Interviewer: A phenylalanine, set in a loop between a glycine and a proline, stands out at this site. The target is a phosphoribosyltransferase family protein from Maribacter, possibly one domain of it.

Target sequence: MNDMKFDSIATLHPHSPISLALIDNSEKISHVDYVEKAFKHIGFPVLVSPDAGAYKTTHEIAEKLNADLVPSNKVRVDGAPVISIQGNVKGKQCLIVDDLADGGRTFKFLAEALKQQGAAEVHLYVTHAQFNYGFDELKETIDHVYCTNSYKDIDDDFVTQFKLEGL

Starting nanobody: EVQLVESGGGLVQPGGSLRLSCTASGMDVIYGRMGWYRQAPGNQRELAATIGGGGAKHYADSVKGRFTISRDKNTVYLQMNSLKPEDTAVYYCHLEERYSQTESEEYWGQGTQVTVSS

The two are predicted to dock like this:
């Protein structure tokens, strides 16, 4: 198992001089443990990688959880971006897995595509929930958001935060 | 042994409110999905609302905006506002505990009658 642990400071600001100076022994946050909490709370959903860049990490998580994985990516149709869902999601609960959320629009469009393909529920897990512009757009298509408290505390019925160990 | 005990049903006039509660005993419900199904005479049992262990909520279209589901540990609540005669049914507490994508156990309460009538 590749154990990725991050100091909470290093996780929030990976290129910050503060995070580099404070990391004495590099520790990485174990995304699998927190994704597993969301996974169980939802009821063993299919995992969805939001793009090609996230595929390797999401695949490793899916293997450790013995979960089905459906990749997604953007493709061009007549020059316009379209989200391709590369697997069967009809009637299924889906969990989109990513490490950072700043804006929500990418996840909104992915959730729309999943629901158009027949997904019964679409949930989002992000380790670091910045949401600098809020998450109201996500409420239109995403059923629930799971995250950690690595960036900030969020008090909203739409969001469930898991506490990082050692904070 | 797992048991679901409902309470809060009764007779109410249209436009009125009721609050149902259901407590699961015999296990700690950490990950299980709890909720309420209802069955009117002559109809199939249908979902009214569910809430996951993590707080994710789902409602049938027929009750959205009028019913609110909430949960405190092993107890699930259904606040039913603006009740209509069409809401008359037996309301069943439900718990689904999943162990894998293919393995689950379901538990049902005995049901509590809700009657909306003048």
């Amino acid at each position: 198992m590749n154990d990725m642990k991050f100091d909470s400071i290093a996780t929030l600001h990976p290129h910050s001089p503060i995070s580099l100076a404070l990391i004495d022994n590099s520790e990485k946050i174990s995304h699998v443990d927190y994704v597993e909490k969301a996974f169980k709370h939802i009821g063993f959903p299919v995992l969805v990688s939001p793009d090609a860049g996230a595929y390797k990490t999401t695949h490793e998580i899916a293997e450790k959880l013995n979960a089905d994985l459906v990749p997604s990516n953007k493709v061009r149709v007549d020059g316009a971006p379209v989200i391709s869902i590369q697997g069967n999601v009809k009637g299924k609960q889906c969990l989109i897995v990513d490490d950072l959320a700043d804006g929500g629009r990418t996840f909104k469009f992915l959730a729309e595509a999943l629901k158009q393909q027949g997904a019964a529920e679409v949930h989002l897990y992000v380790t670091h929930a910045q949401f600098n512009y809020g998450f109201d757009e996500l409420k239109e298509t995403i059923d629930h958001v799971y995250c950690t408290n690595s960036y900030k505390d969020i008090d909203d019925d739409f969001v469930t935060q898991f506490k990082l160990e050692g904070l | 042994e797992v048991q679901l005990v409902e309470s809060g049903g009764g007779l109410v006039q249209p436009g009125g409110s009721l609050r149902l509660s259901c407590t699961a005993s015999g296990m700690d419900v950490i990950y299980g999905r709890m909720g309420w199904y209802r069955q009117a005479p002559g109809n199939q049992r249908e979902l009214a609302a569910t809430i996951g262990g993590g707080g994710a909520k789902h409602y049938a279209d027929s009750v959205k905006g009028r019913f609110t589901i909430s949960r405190d540990k092993n107890t699930v609540y259904l606040q039913m506002n603006s009740l209509k005669p069409e809401d008359t049914a037996v309301y069943y507490c439900h718990l689904e505990e999943r162990y894998s994508q293919t393995e689950s156990e379901e538990y049902w309460g005995q049901g509590t009658q809700v009657t909306v009538s003048s």

How do they meet?

Designer: Every structure and outcome here is a computed prediction for the interface, not a measurement. Numbering runs sequentially along each chain, without an antibody scheme. That phenylalanine is target Phe44, and the binder's CDR3 residues Arg98 and Gln101 rest against it. In CDR1, Tyr31 lies on the target's helical Lys40 and His41, and Arg33 forms a salt bridge with target Glu121. CDR2 reaches target His41, Glu121, Asp143 and His144, among others.

Interviewer: What does G55L+A56W+S100D do?

Designer: It scores far below the start, which remains the current lead. Binder Ala56 sits against target His144, with Gly55 just grazing it and Ser100 grazing target Phe44. The variant has no reliable placement. Two bulky side chains may crowd CDR2, though the new aspartate could also matter.

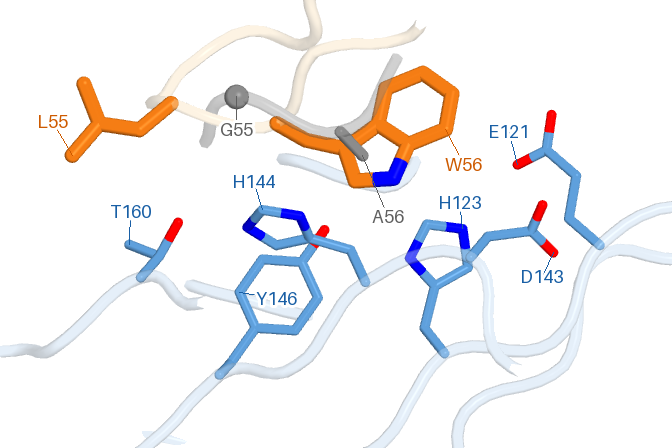
G55L and A56W near target Glu121, Asp143 and His144, with old side chains gray, new ones orange and target residues blue. Here and below, any dashes link polar atoms that lie close in one sampled model; the text goes by what most predictions agree on, which may be fewer bonds.

Interviewer: And G53A+G54P, both in CDR2?

Designer: The predicted effect is positive, and this becomes the current lead. Ala53 packs against target His41, which glycine hardly reaches. Pro54 trades backbone hydrogen bonds to target His41 and Thr160 for packing on His41, Ile42, His123 and His144. Binder Ala56 shifts from target His144 to Glu121, and binder His58 gains a hydrogen bond to that glutamate. A stiffer, better-fitting loop plausibly outweighs the losses, which include binder Lys57's salt bridge to target Asp157.

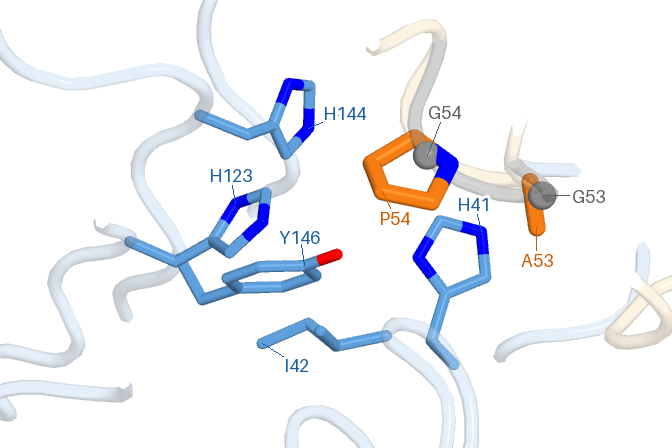
G53A and G54P near target His41, His123 and His144, with the old binder laid onto the new pose.

Interviewer: How about I30E+A56V+E106N?

Designer: It scores above the current lead and replaces it. Val56 keeps alanine's contact with target Glu121 and adds Asp143, while binder Pro54 lets go of target Ile42 and His123. Positions 30 in CDR1 and 106 in CDR3 make no lasting contact before or after. Valine's extra reach may be the reason, but it isn't tested alone.

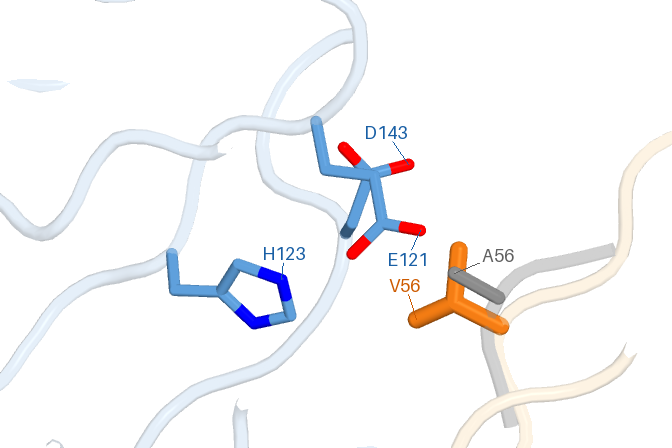
A56V beside target Glu121, His123 and Asp143.

Interviewer: What happens with P54S+H58S+Y99G?

Designer: It is expected to hurt badly, and no dependable pose emerges. The substitutions remove proline's packing on target His41 and His144, histidine's hydrogen bond to target Glu121, and a CDR3 tyrosine that skims target Phe44. Lost surface and looser loops could both contribute.

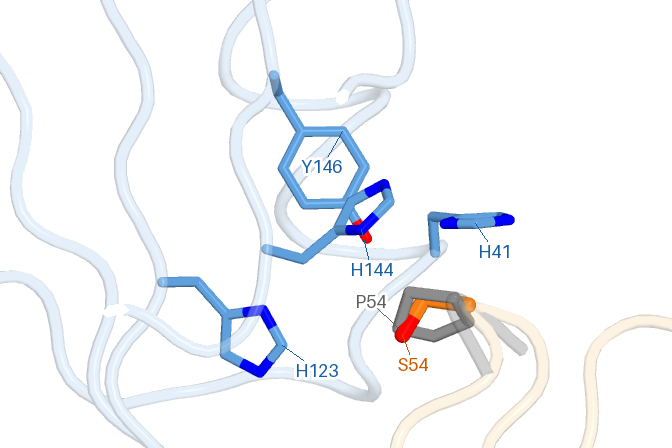
P54S near target His41 and His144, with the variant laid onto the earlier design's pose.

Interviewer: And Y31F+A53P+Y99N?

Designer: The predicted effect is negative. Phe31 and Pro53 still lie against target His41, and Asn99 brushes target Phe44 as tyrosine does. Binder Arg33 and Arg98 gain hydrogen bonds to the target backbone, while binder His58 loses its packing on target Glu121. These mixed changes don't clearly explain the drop.

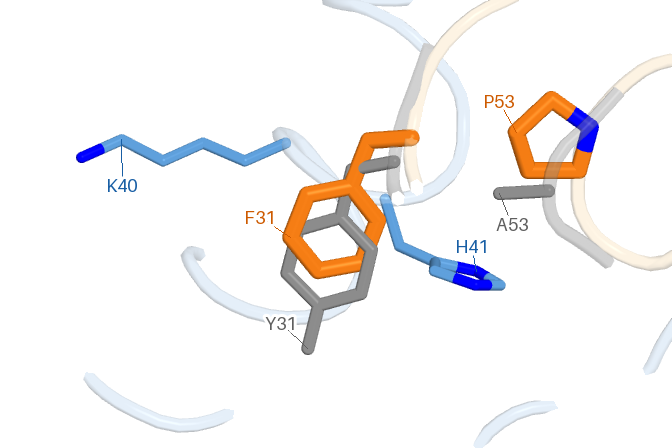
Y31F and A53P beside target Lys40 and His41.

Interviewer: What about H58Y+Y99W+S100N?

Designer: That lands far below the current lead. Tyr58 keeps histidine's contacts with target Glu121 and adds a hydrogen bond to the backbone of target Ala120. Trp99 and Asn100 stay at the fringe of target Phe44. The contacts don't account for the loss, and an extra hydrogen bond evidently guarantees nothing.

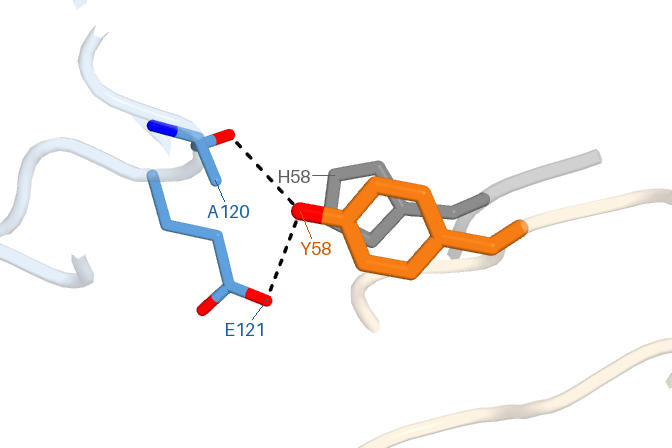
H58Y beside target Ala120 and Glu121.

Interviewer: How does R98L+Y99S fare, within CDR3?

Designer: The predicted effect is strongly negative. Leu98 covers target Gly43 and Phe44 as arginine does, while Ser99 loses tyrosine's faint touch on Phe44. Arginine's charge or tyrosine's support of the loop may matter, but this pair can't separate them.

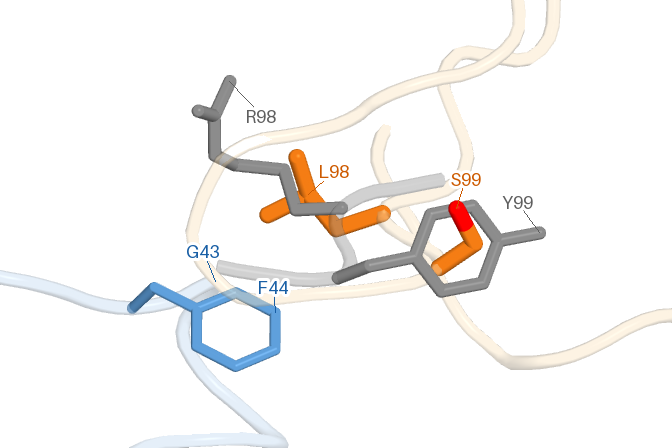
R98L and Y99S near target Gly43 and Phe44.

Interviewer: And Y31L+P54H?

Designer: It is expected to hurt considerably. Leu31 keeps tyrosine's contact with target His41. His54 leaves His41, packs on target Ile42, His123 and His144, and hydrogen-bonds to Glu121. Those added partners may not make up for losing proline's rigidity or the aromatic ring at 31.

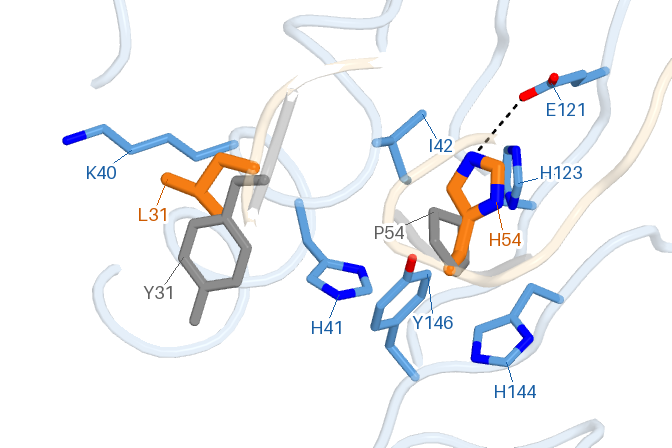
Y31L and P54H near target His41, Glu121, His123 and His144.

Interviewer: What comes of V56Y+Y99V+S100D?

Designer: It scores far below the current lead, without a trustworthy pose. Tyrosine may be too large for valine's place against target Glu121 and Asp143, although the two CDR3 substitutions beside target Phe44 cloud that reading.

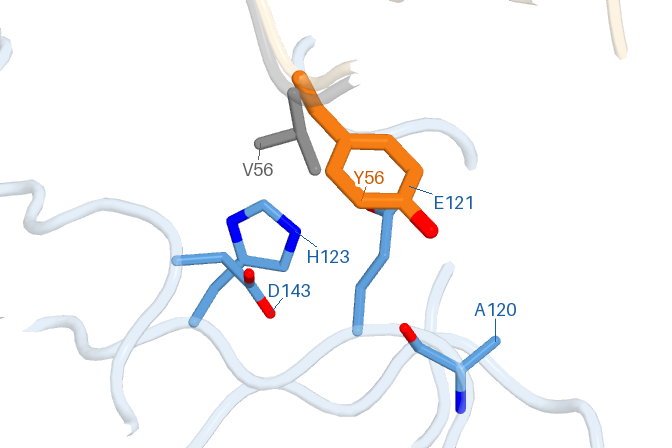
V56Y near target Glu121 and Asp143, with the variant laid onto the earlier design's pose.

Interviewer: And A53G+P54G+V56N, all in CDR2?

Designer: The predicted effect is sharply negative, and the binder's position becomes uncertain. The glycines remove the side chains lying on target His41 and His144, and polar asparagine replaces valine against target Glu121 and Asp143. The loop probably loses both shape and packing.

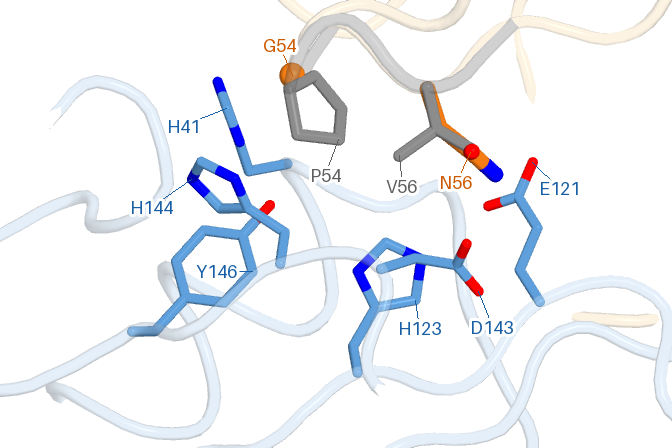
P54G and V56N near target His41, Glu121 and Asp143, with the variant laid onto the earlier design's pose.

Interviewer: What about A53L+V56I+S100D?

Designer: It is expected to hurt greatly, and again no pose is convincing. Larger side chains may not fit where binder Ala53 meets target His41 and Val56 meets target Glu121 and Asp143. All three variants with S100D lack a reliable pose, so an acid beside target Phe44 is also suspect.

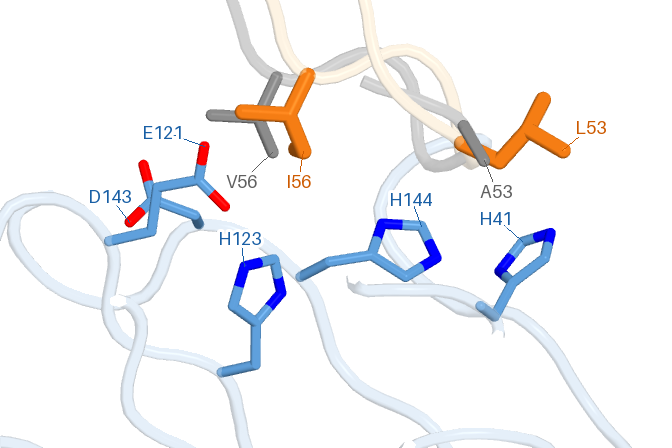
A53L and V56I near target His41, Glu121 and Asp143.

Interviewer: How does Y31R+R98D+Y99G do?

Designer: It falls far below the current lead, with no secure placement. Arginine replaces the ring on target His41 and could be repelled by nearby Lys40. Aspartate swaps the long, positive side chain over target Gly43 and Phe44 for a short, negative one, and glycine may loosen CDR3.

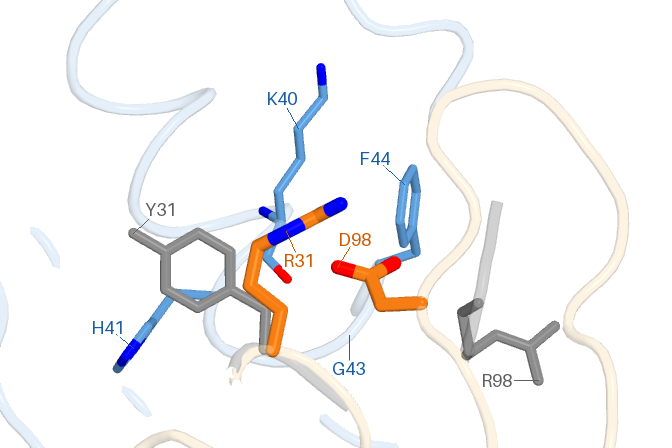
Y31R and R98D near target Lys40, His41 and Phe44, with the variant laid onto the earlier design's pose.

Interviewer: And Y31H+A53Q+R98H?

Designer: The predicted effect is negative and large. His31 only skims target Lys40 and His41, and His98 keeps target Phe44 but loses Gly43. Gln53 adds a hydrogen bond to target His41, which apparently cannot offset the thinner packing.

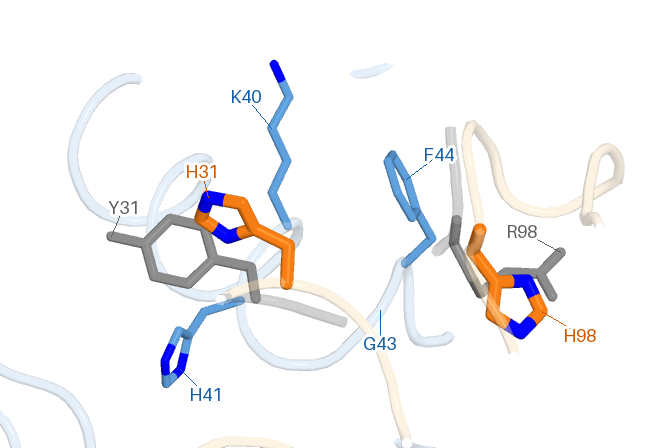
Y31H and R98H near target Lys40, His41, Gly43 and Phe44.

Interviewer: What does Y31N+A53V+V56I give?

Designer: It scores far below the current lead. Val53 and Ile56 keep their predecessors' partners, but Asn31 scarcely reaches target His41, and binder His58 stops packing on target Glu121. Those losses may outweigh binder Arg98's new hydrogen bonds to target Gln93 and the Gly43 backbone.

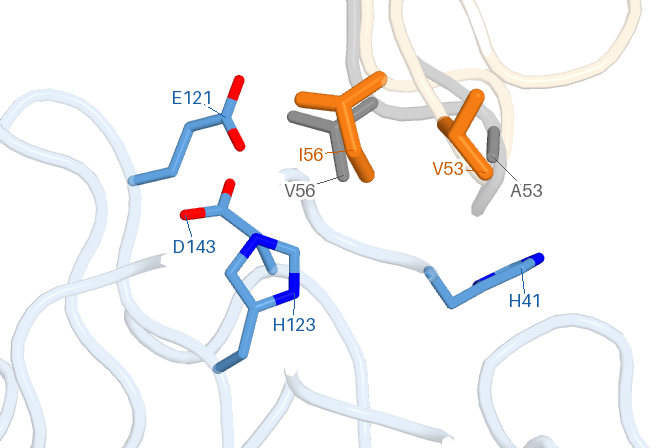
A53V and V56I near target His41, Glu121 and Asp143.

Interviewer: How about G32A+M34L+E97K?

Designer: This is expected to help, and it becomes the current lead. Positions 32 and 34 in CDR1 and 97 in CDR3 have no persistent target contact before or after, so contacts offer no explanation. The substitutions might steady the loops or improve the charge balance.

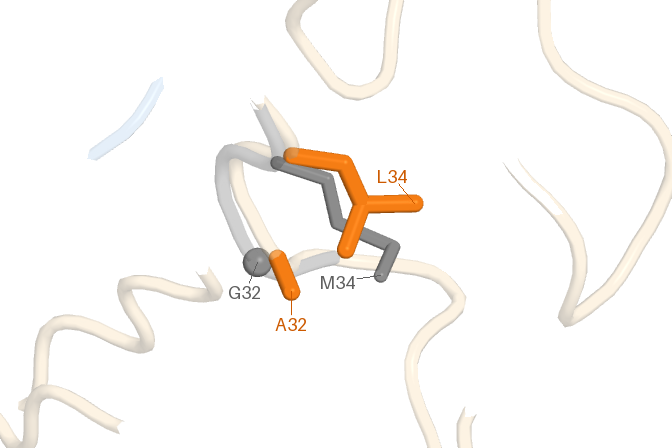
G32A and M34L, with no target residue close enough to be drawn.

Interviewer: And Y31K+A53F+R98E?

Designer: The predicted effect is heavily negative, with no credible pose. Lysine replaces the ring on target Lys40 and His41, phenylalanine may crowd His41, and glutamate reverses the charge over target Gly43 and Phe44. Any of these could be responsible.

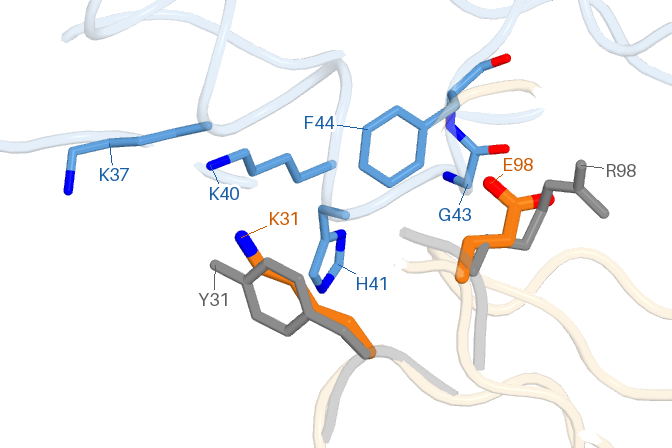
Y31K and R98E near target Lys40, His41 and Phe44, with the variant laid onto the earlier design's pose.

Interviewer: Which design comes out best overall?

Designer: The one carrying I30E+G32A+M34L+G53A+G54P+A56V+E97K+E106N. It scores far above the start, and its interface is predicted with confidence.

Final sequence: EVQLVESGGGLVQPGGSLRLSCTASGMDVEYARLGWYRQAPGNQRELAATIGAPGVKHYADSVKGRFTISRDKNTVYLQMNSLKPEDTAVYYCHLEKRYSQTESENYWGQGTQVTVSS

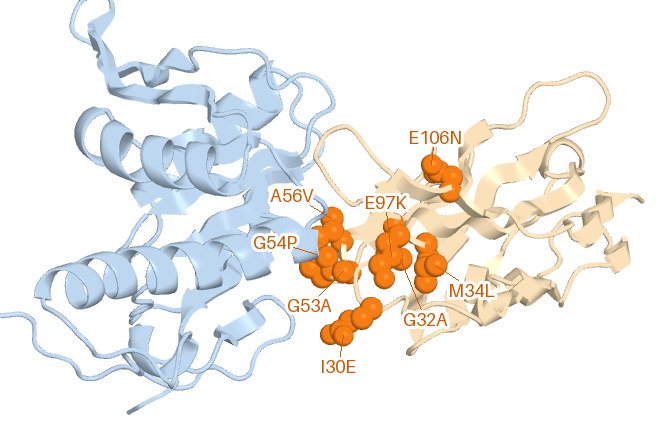
The whole final complex, with the target pale blue, the binder pale orange and side chains that differ from the start as orange spheres.

Interviewer: So what does this target want from a binder?

Designer: The predictions favor a compact, firm CDR2: Ala53 against target His41, Pro54 across target His41 and His144, and Val56 against target Glu121 and Asp143. That glutamate also takes a salt bridge from binder Arg33 and a hydrogen bond from His58. They favor aromatic Tyr31 on target Lys40 and His41, and long, positive Arg98 over target Gly43 and Phe44. Binder Gln101 completes the interface, packing on target Phe44, Ala67 and Asp68 and hydrogen-bonding to the target backbone.

They disfavor variants with bulky residues at binder positions 53 to 56, a return to glycines at 53 and 54, acids at 98 or 100, or replacements for Tyr31 or Tyr99. Since substitutions always come in groups, these preferences are inferences about each position.